Student: The target is a resolvase-like protein from Streptomycetaceae: MPKNSTAIYLRCYPEDRWEMMSHRHALEGLADRCGLARPILYLDNGTRSTERAPRLEHLLADIAAGWVDTVLIPGTWVFALCPAAARTTAARIRTTGAHLIEMTSPRATLQAA

The starting antibody Fv, numbered sequentially along each chain, is: VH: QVQLQESGPGLVKPSQTLSLTCTVSAYSIGDNYAWNWIRQHPGKGLEWIGYIDSRGRTNYNPSLKSRVTISRDTSKNQFSLKLSSVTAADTAVYYCARLDLVTDRLSWGQGTTLTVSS VL: DIQMTQSPSSLSASVGDRVTITCRASQNIDDYLAWYQQKPGKVPKPLIYSASRLESGVPSRFSGSGSGTDFTLTISSLQPEDVATYFCHQNEDRNQTFGAGTKLELK

In silico complex, binder last:
């Protein structure tokens, strides 16, 4: 059974399809350049709820179940408006052993070969 | 526009396994969507059976989970339903459908009638 | 498991009438709700996604509203071609569920 997939997590504020599509395409390209499996998209629309992130909760459950081991994001701000809360969520993901890769990270830049 | 076409035997005997296939056109089943099976009983509402995602992960209706297997063949751009131990209660129109993960919208196939009869 | 309670189960209305169909979710589903139209002998056709966003090509007399648990589909001025069964669909919790449907007929 295939396990250990790659995910993209996005959050739009307000719903901005052009920026979301740009980030999605960039992260799909990053995954390809890094030899990662084609990512599964998890998207929360921030205009639906500023405090609820159901697709983030689905992602966290999938990580805990071992279905996802790599998460690509444009930046930690996708997790929460408050920077401290966003960092807490990022730390929570890393503590599971999953790889969290930001689009502008040095790792993403170096792996673009 | 995505096009989905169901195929299968039309008639299945009780206790047998129903097997249906959905052929997808204009989009790859490896694209970032969920690929669903849904059925509609005669004169009744719709029941979600389950989906398979772009990476082959499945999720099933808990009431059917013990009898359902959804699988895919990416080389043929197809995904399939197996439902075991069928009874007359499984007689329905079966649809395949694509779920858009951005909008949570379904795009429906043409539907195929499956009758369970002795 | 999220139950979708749809009402009414059927209704008759005249051309030009304003028609309202409701769905209530058993728990908060934000705006993860869509509306579908199914004409007799036909496959379901999408009308509304994300509770209130009109699908491309759907007439502007259709609108959707609501969030959380209470949702409404409105036809502002009924036309003869709107005779169909309408149903809602939720996809908040991965165990997708449908409303039981509303059969709309002309008087």
């Amino acid at each position: 059974m295939p396990k250990n997939s790659t995910a993209i997590y996005l959050r739009c504020y307000p719903e901005d399809r052009w920026e979301m599509m740009s980030h999605r395409h960039a992260l799909e390209g990053l995954a390809d350049r890094c030899g990662l499996a084609r990512p599964i998209l998890y998207l929360d629309n921030g205009t639906r709820s500023t405090e609820r992130a159901p697709r983030l909760e689905h992602l966290l459950a999938d990580i805990a179940a071992g279905w996802v081991d790599t998460v690509l994001i444009p930046g930690t701000w996708v997790f929460a408006l408050c920077p401290a809360a966003a960092r807490t969520t990022a730390a929570r993901i890393r503590t599971t052993g999953a790889h969290l890769i930001e689009m502008t990270s040095p790792r993403a830049t170096l792996q673009a070969a | 526009q995505v096009q989905l076409q169901e195929s299968g035997p039309g008639l299945v005997k009780p206790s047998q396994t129903l097997s249906l296939t959905c052929t997808v056109s204009a989009y790859s089943i490896g694209d970032n969507y969920a690929w669903n099976w849904i059925r509609q009983h005669p004169g009744k509402g719709l029941e979600w059976i389950g989906y398979i995602d772009s990476r082959g992960r499945t999720n099933y209706n808990p009431s059917l989970k013990s009898r359902v297997t959804i699988s895919r063949d990416t080389s043929k751009n197809q995904f399939s339903l197996k439902l075991s131990s069928v009874t007359a209660a499984d007689t329905a129109v079966y649809y395949c459908a694509r779920l858009d993960l951005v909008t949570d919208r379904l795009s429906w196939g043409q539907g195929t009638t499956l009758t369970v009869s002795s | 498991d999220i139950q979708m309670t749809q009402s009414p189960s059927s209704l008759s209305a005249s051309v030009g009438d304003r028609v309202t169909i409701t769905c209530r979710a058993s728990q908060n589903i934000d705006d993860y709700l869509a509306w579908y139209q199914q004409k007799p002998g036909k496959v379901p056709k999408p009308l509304i996604y994300s509770a209130s966003r009109l699908e491309s090509g759907v007439p502007s007399r259709f609108s959707g509203s609501g969030s959380g648990t209470d949702f409404t589909l409105t036809i502002s001025s009924l036309q003869p071609e709107d005779v169909a069964t309408y149903f809602c669909h939720q996809n908040e919790d991965r165990n997708q569920t449908f409303g039981a449907g509303t059969k709309l007929e002309l008087k």

Tutor: Every structure and binding outcome here is a computational prediction, not a measurement.

Student: Is VL D93→S a gain or a loss for binding?

Tutor: A predicted gain, and this mutant becomes the running best. In CDR-L3, the aspartate only grazes target H58, and the serine grazes target R55 and H58. Such light contacts don't explain the gain, though a small, uncharged side chain may sit more comfortably here.

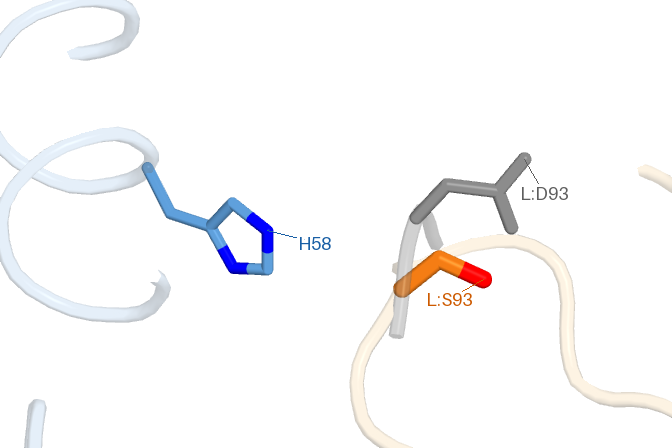
VL D93→S beside target H58, with the old side chain gray, the new one orange and target residues blue. Only one of the repeated predictions is pictured each time, with dashes for its possible hydrogen bonds; the text goes by what most predictions agree on, which may be fewer bonds.

Student: Is VH S54→D/R55→S/T103→D tolerated without loss of affinity?

Tutor: Yes, and predicted affinity even improves greatly, so all three carry forward. In CDR-H3, VH D103 forms a salt bridge with target R17, which threonine only brushed. In CDR-H2, VH D54 trades a glancing touch on target I40 for a backbone hydrogen bond to target R38, while VH S55 rests against I40 as the arginine did.

The pose shifts: VH D31 and N32 gain hydrogen bonds to target H25 and R24 respectively, and N32 loses those to the backbone of target P39 and L41. A more negative binder plausibly suits this arginine-rich surface, but no single mutation can take the credit.

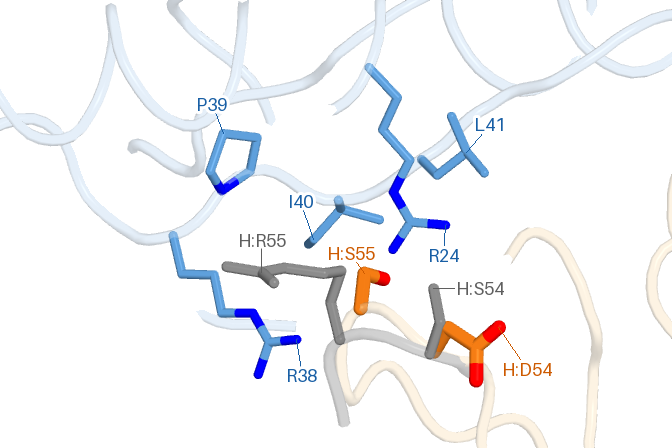
VH S54→D/R55→S near target R24, R38, P39, I40 and L41, with the old binder laid onto the new pose.

Student: Does VH D100→S/VL E92→Q retain, exceed or fall short of the binding of the running best?

Tutor: It falls far short in the prediction. VH D100 in CDR-H3 loses its salt bridge to target R17, and serine finds no lasting contact. In CDR-L3, VL Q92 keeps the contacts with target P54 and R55 but loses the salt bridge to target R52. Removing two charge pairs at once probably contributes.

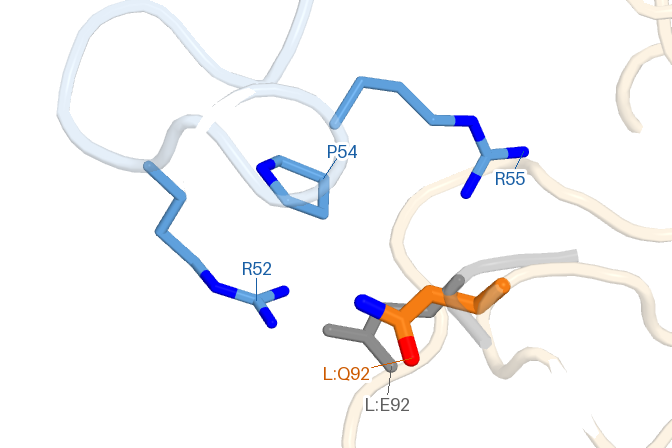
VL E92→Q with target R52, P54 and R55.

Student: Is VH G30→R/VL N91→Y likely to strengthen binding?

Tutor: No, it is predicted to weaken it greatly. VH position 30 in CDR-H1 still just skims target M21, and VL position 91 in CDR-L3 keeps its backbone hydrogen bond to target R55. Elsewhere, VH D31 loses its hydrogen bond to target H25, and VH D104 its salt bridge to target R55. The added bulk may disturb neighbouring loops.

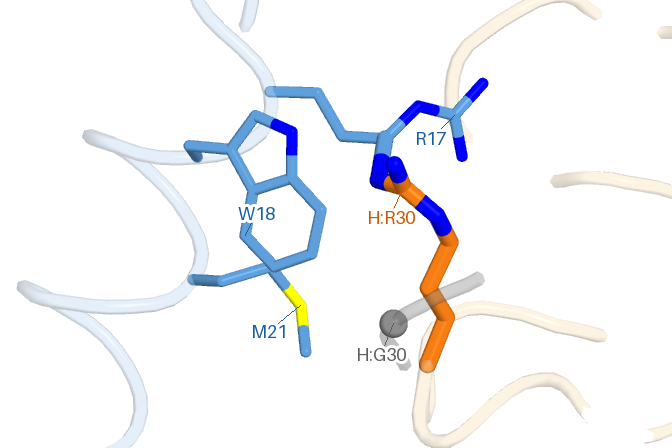
VH G30→R with target R17, W18 and M21.

Student: Should I expect VL D30→L/E92→L to boost binding?

Tutor: Yes, a boost is predicted, and both leucines join the running best. Each position gives up a salt bridge to target R52. VL L30 in CDR-L1 now lies against target P54 as well as R52, while VL L92 keeps the P54 contact and the backbone hydrogen bond to target R55. Covering the proline ring with nonpolar side chains seems to outweigh the lost charge pairs.

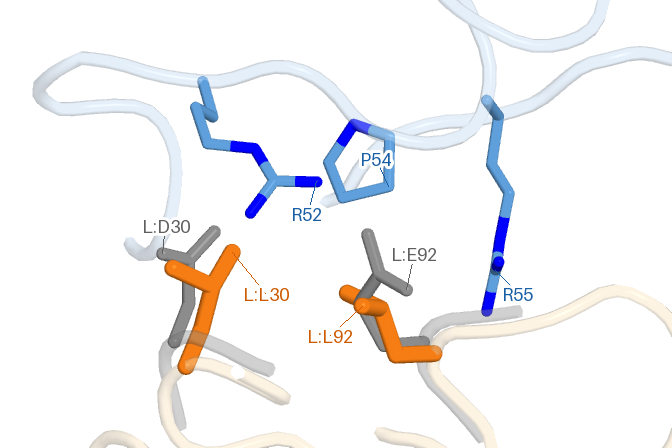
VL D30→L/E92→L with target R52, P54 and R55.

Student: Is VH R57→N/D103→Q tolerated?

Tutor: No, predicted affinity drops sharply. VH R57 in CDR-H2 lies against target I40 and Y42, hydrogen-bonds to that tyrosine and pairs with target D62, while VH D103 pairs with target R17. The mutant has no reliable pose, so its contacts are unknown, but neutral amides cannot supply either salt bridge.

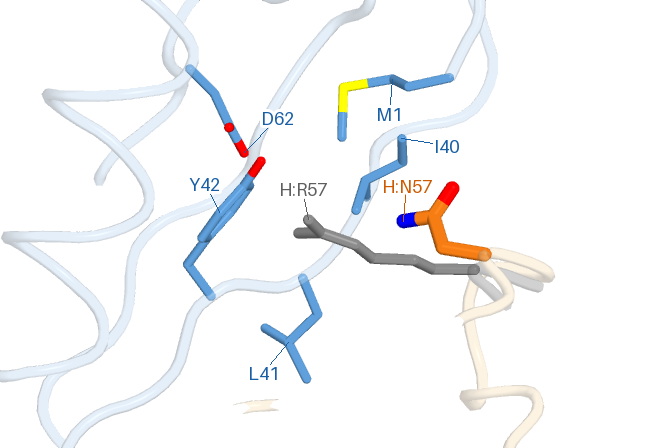
VH R57→N laid onto the earlier design's pose, near target I40, Y42 and D62.

Student: Does VL N91→Q match, exceed or fall short of the running best?

Tutor: Its modelled binding falls far short. The backbone hydrogen bond to target R55 survives, but the pose moves. Despite some new contacts, VH N32 loses its hydrogen bond to target R24, and VH D100 its salt bridge to target R17. Glutamine is only one methylene longer, which suggests that side-chain size here influences how the whole Fv sits.

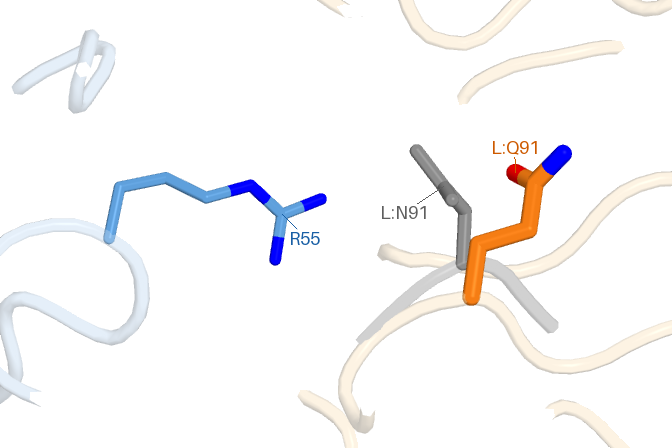
VL N91→Q beside target R55.

Student: Is VL L30→N likely to strengthen binding?

Tutor: No, binding is computed to be much weaker. Asparagine still lies against target R52 and adds a hydrogen bond to its backbone, but leaves target P54. VL D31 also loses its backbone hydrogen bond to target R48. This supports the idea that leucine's nonpolar contact with the proline matters.

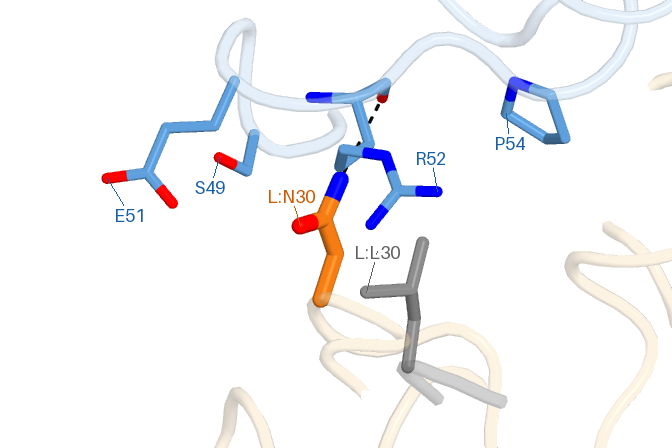
VL L30→N with target S49, E51, R52 and P54.

Student: Should I expect a boost from VH R57→P?

Tutor: No, expect a steep decline. Proline keeps the contact with target I40 but loses the packing and hydrogen bond with target Y42 and the salt bridge to target D62. As a lone mutation, it points to the value of arginine's reach and charge, although proline may also strain the loop.

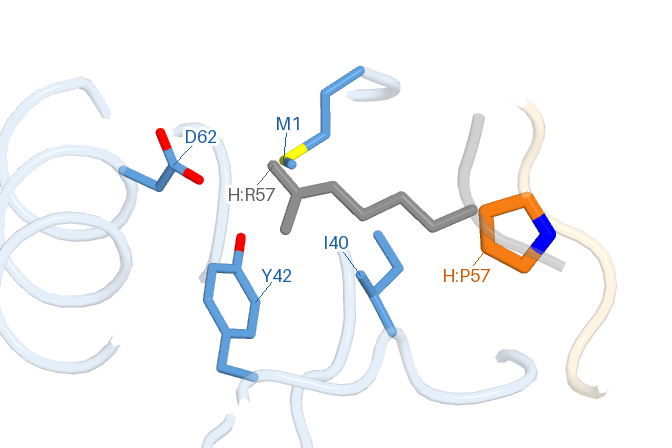
VH R57→P with target M1, I40, Y42 and D62.

Student: In your view, is VH I29→T/VL R94→K a gain or a loss?

Tutor: A large predicted loss. VH I29 in CDR-H1 rests on target W18. VL R94 in CDR-L3 lies along target H58, hydrogen-bonds to its backbone and pairs with target D62. The mutant cannot be placed with confidence. Threonine offers less nonpolar surface, and lysine keeps the charge without the flat guanidinium group, so either could be responsible.

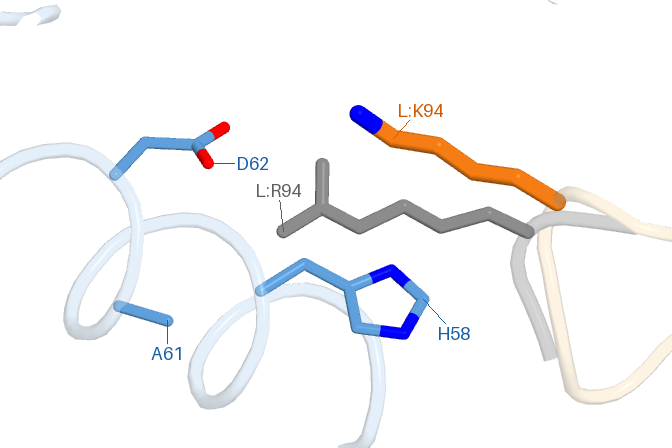
VL R94→K laid onto the earlier design's pose, near target H58, A61 and D62.

Student: Can the design take VH S55→E/VL D31→Q without losing affinity?

Tutor: No, much of the predicted affinity is lost. VH S55 sits against target I40, and VL D31 in CDR-L1 holds target R48 through a salt bridge and a backbone hydrogen bond. No dependable pose emerges for the mutant. Glutamine cannot form that bridge, and a long, charged glutamate may fit poorly beside the isoleucine.

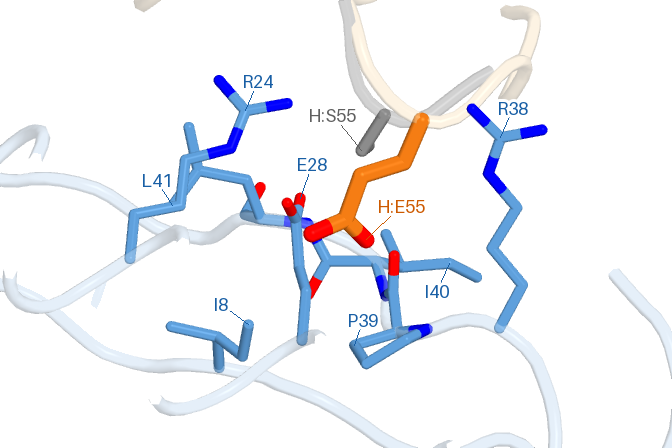
VH S55→E laid onto the earlier design's pose, near target residues including R24, E28, R38 and I40.

Student: Does VH G30→E/D31→G/S55→G retain the binding of the running best, exceed it or fall short?

Tutor: It is predicted to fall short. In CDR-H1, VH E30 gains a backbone hydrogen bond to target R24, but VH G31 loses the aspartate's bonds to target R24 and H25. VH G55 scarcely reaches target I40. The pose shifts, and VH R57 loses its hydrogen bond to target Y42. Two new glycines may leave these loops too flexible.

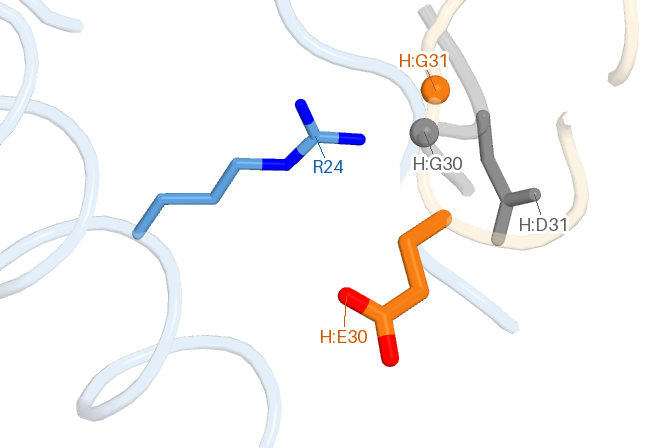
VH G30→E/D31→G beside target R24, with the old binder laid onto the new pose.

Student: Is VH N32→D/VH D54→E/VL L92→D likely to tighten binding?

Tutor: No, modelled binding is far weaker. In the running best, VH N32 in CDR-H1 hydrogen-bonds to target R24 and nestles against target L41 and L43. VH D54 only brushes target R24 and R38, and VL L92 covers target P54. The mutant's placement is uncertain, but charges beside those leucines and the proline may be costly even on an arginine-rich target.

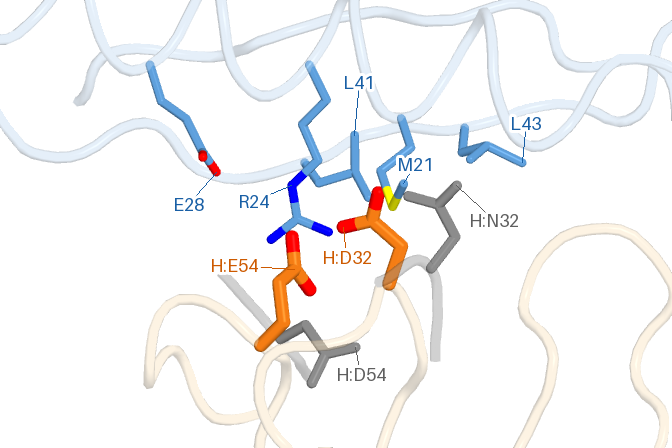
VH N32→D/D54→E laid onto the earlier design's pose, near target M21, R24, E28, L41 and L43.

Student: Should I expect VH N32→K/L101→G to improve binding?

Tutor: No, expect a large decline. VH K32 loses the asparagine's contacts with target R24, L41 and L43, and VH G101 in CDR-H3 loses a light touch on the same two leucines. The pose shifts, and VH D103 no longer pairs with target R17. Lysine may be unwelcome near target R24, or glycine may loosen CDR-H3.

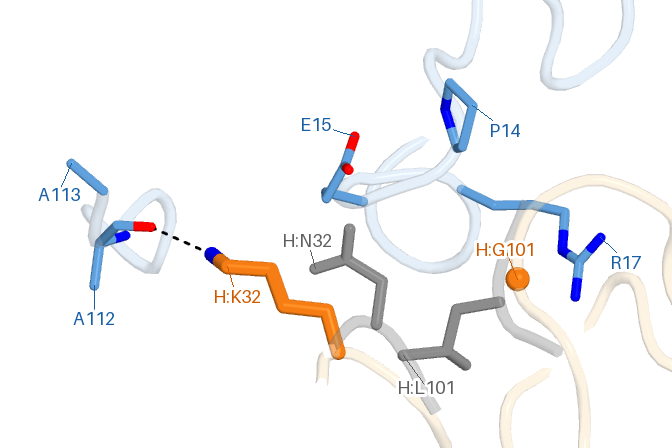
VH N32→K/L101→G with target residues including P14, E15 and R17, the old binder laid onto the new pose.

Student: Would you call VL S93→H a gain or a loss?

Tutor: A large loss, by the prediction. Serine's faint contacts with target R55 and H58 disappear, and histidine makes no stable ones. The pose moves, taking VH V102 off target C12 and P14, and VH N32 off target L43. With serine outperforming both aspartate and histidine, this position seems to favor a small side chain.

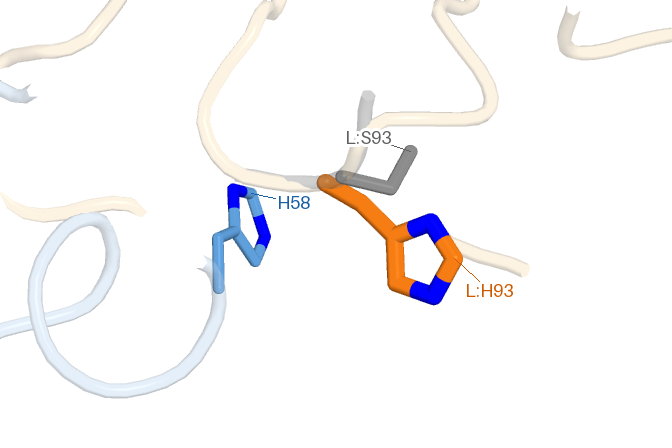
VL S93→H beside target H58.

Student: Is affinity preserved with VH R57→A/VH D103→Y/VL S93→D?

Tutor: No, computed affinity falls a long way. There is no trustworthy pose from which to read new contacts. The VH mutations remove the charges that pair with target D62 and R17, and the VL mutation restores the aspartate that did less well near target H58. Their shares cannot be separated.

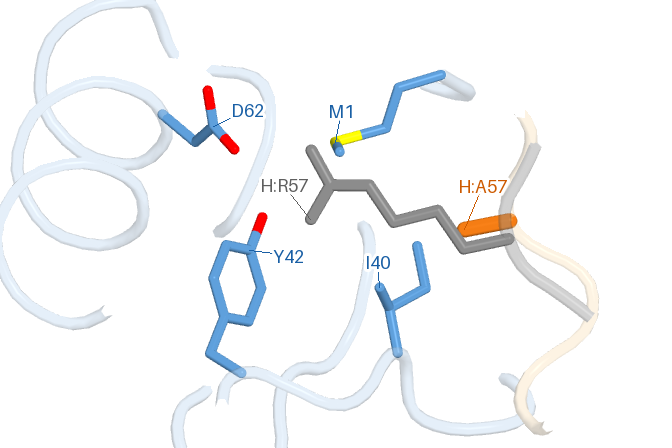
VH R57→A laid onto the earlier design's pose, near target M1, I40, Y42 and D62.

Student: How does VH N32→D/VH S55→I/VL R94→N measure up to the running best?

Tutor: Its predicted binding falls far short, and its pose is unresolved. Judging from the old contacts, VH D32 would put a charge beside target L41 and L43, and VH I55 would add branched bulk against target I40. VL N94 cannot keep the salt bridge to target D62. Any of these might contribute.

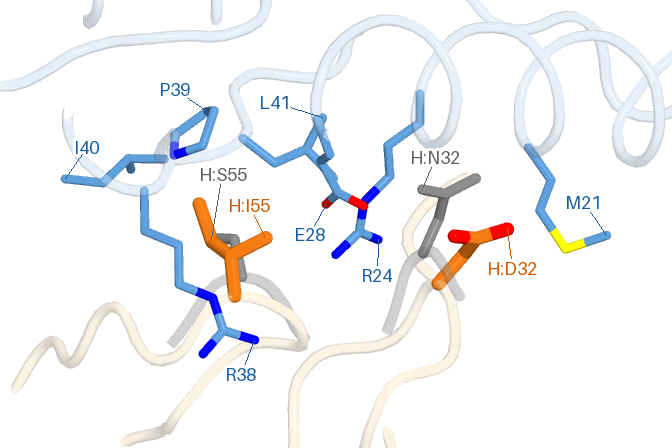
VH N32→D/S55→I laid onto the earlier design's pose, near target residues including R24, R38, I40 and L41.

Student: Is VL L30→M/L92→I/S93→I likely to strengthen binding?

Tutor: No, it is predicted to weaken it severely. The two VL leucines cover target P54, and VL S93 lightly touches target R55 and H58. The mutant yields no convincing pose, so contacts cannot settle the cause. All three replacements are nonpolar, which suggests that shape and size matter here as well as hydrophobicity.

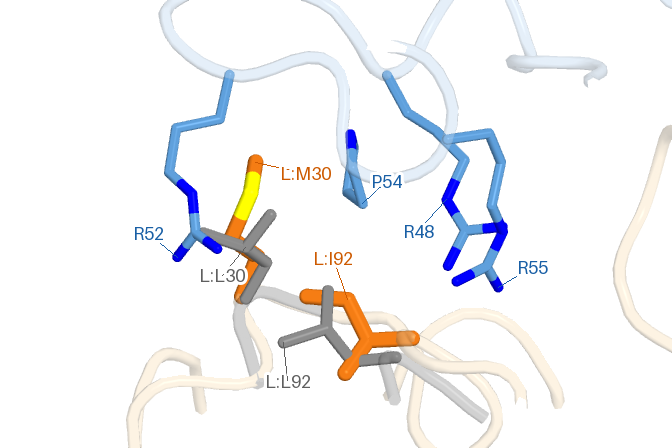
VL L30→M/L92→I laid onto the earlier design's pose, near target R48, R52, P54 and R55.

Student: Which design is best overall?

Tutor: The one carrying VH S54→D/R55→S/T103→D and VL D30→L/E92→L/D93→S. It is predicted to bind far better than the start, with a confidently modelled interface. Its sequence is: VH: QVQLQESGPGLVKPSQTLSLTCTVSAYSIGDNYAWNWIRQHPGKGLEWIGYIDDSGRTNYNPSLKSRVTISRDTSKNQFSLKLSSVTAADTAVYYCARLDLVDDRLSWGQGTTLTVSS VL: DIQMTQSPSSLSASVGDRVTITCRASQNILDYLAWYQQKPGKVPKPLIYSASRLESGVPSRFSGSGSGTDFTLTISSLQPEDVATYFCHQNLSRNQTFGAGTKLELK

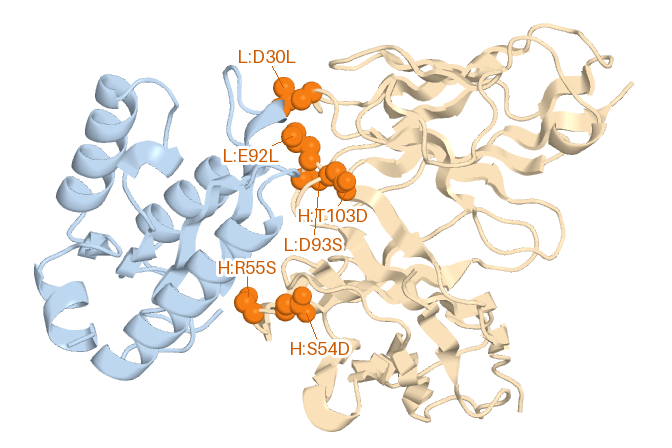
The whole final complex, with the target pale blue, the binder pale orange and side chains that differ from the start as orange spheres.

Student: What does this target want from a binder?

Tutor: The predictions favor well-placed charge pairs. VH D100 and D103 meet target R17, VH D104 meets target R48 and R55, and VL D31 also meets target R48. Arginines at VH 57 and VL 94 share target D62 while lying against target Y42 and H58 respectively.

They also favor fitted nonpolar contacts, with leucines at VL 30 and 92 around target P54. In the modelled interface, VH I29 rests on target W18, VH V102 sits among target C12, P14 and L43, and the neutral VH N32 spans target R24, L41 and L43.

The predictions disfavor enlarging VL N91 or S93, putting asparagine at VL 30, or putting proline at VH 57. On the less direct evidence of combined mutations, they also argue against removing the acids facing target R17 and R48, or placing charges against the nonpolar patch of target I40, L41 and L43.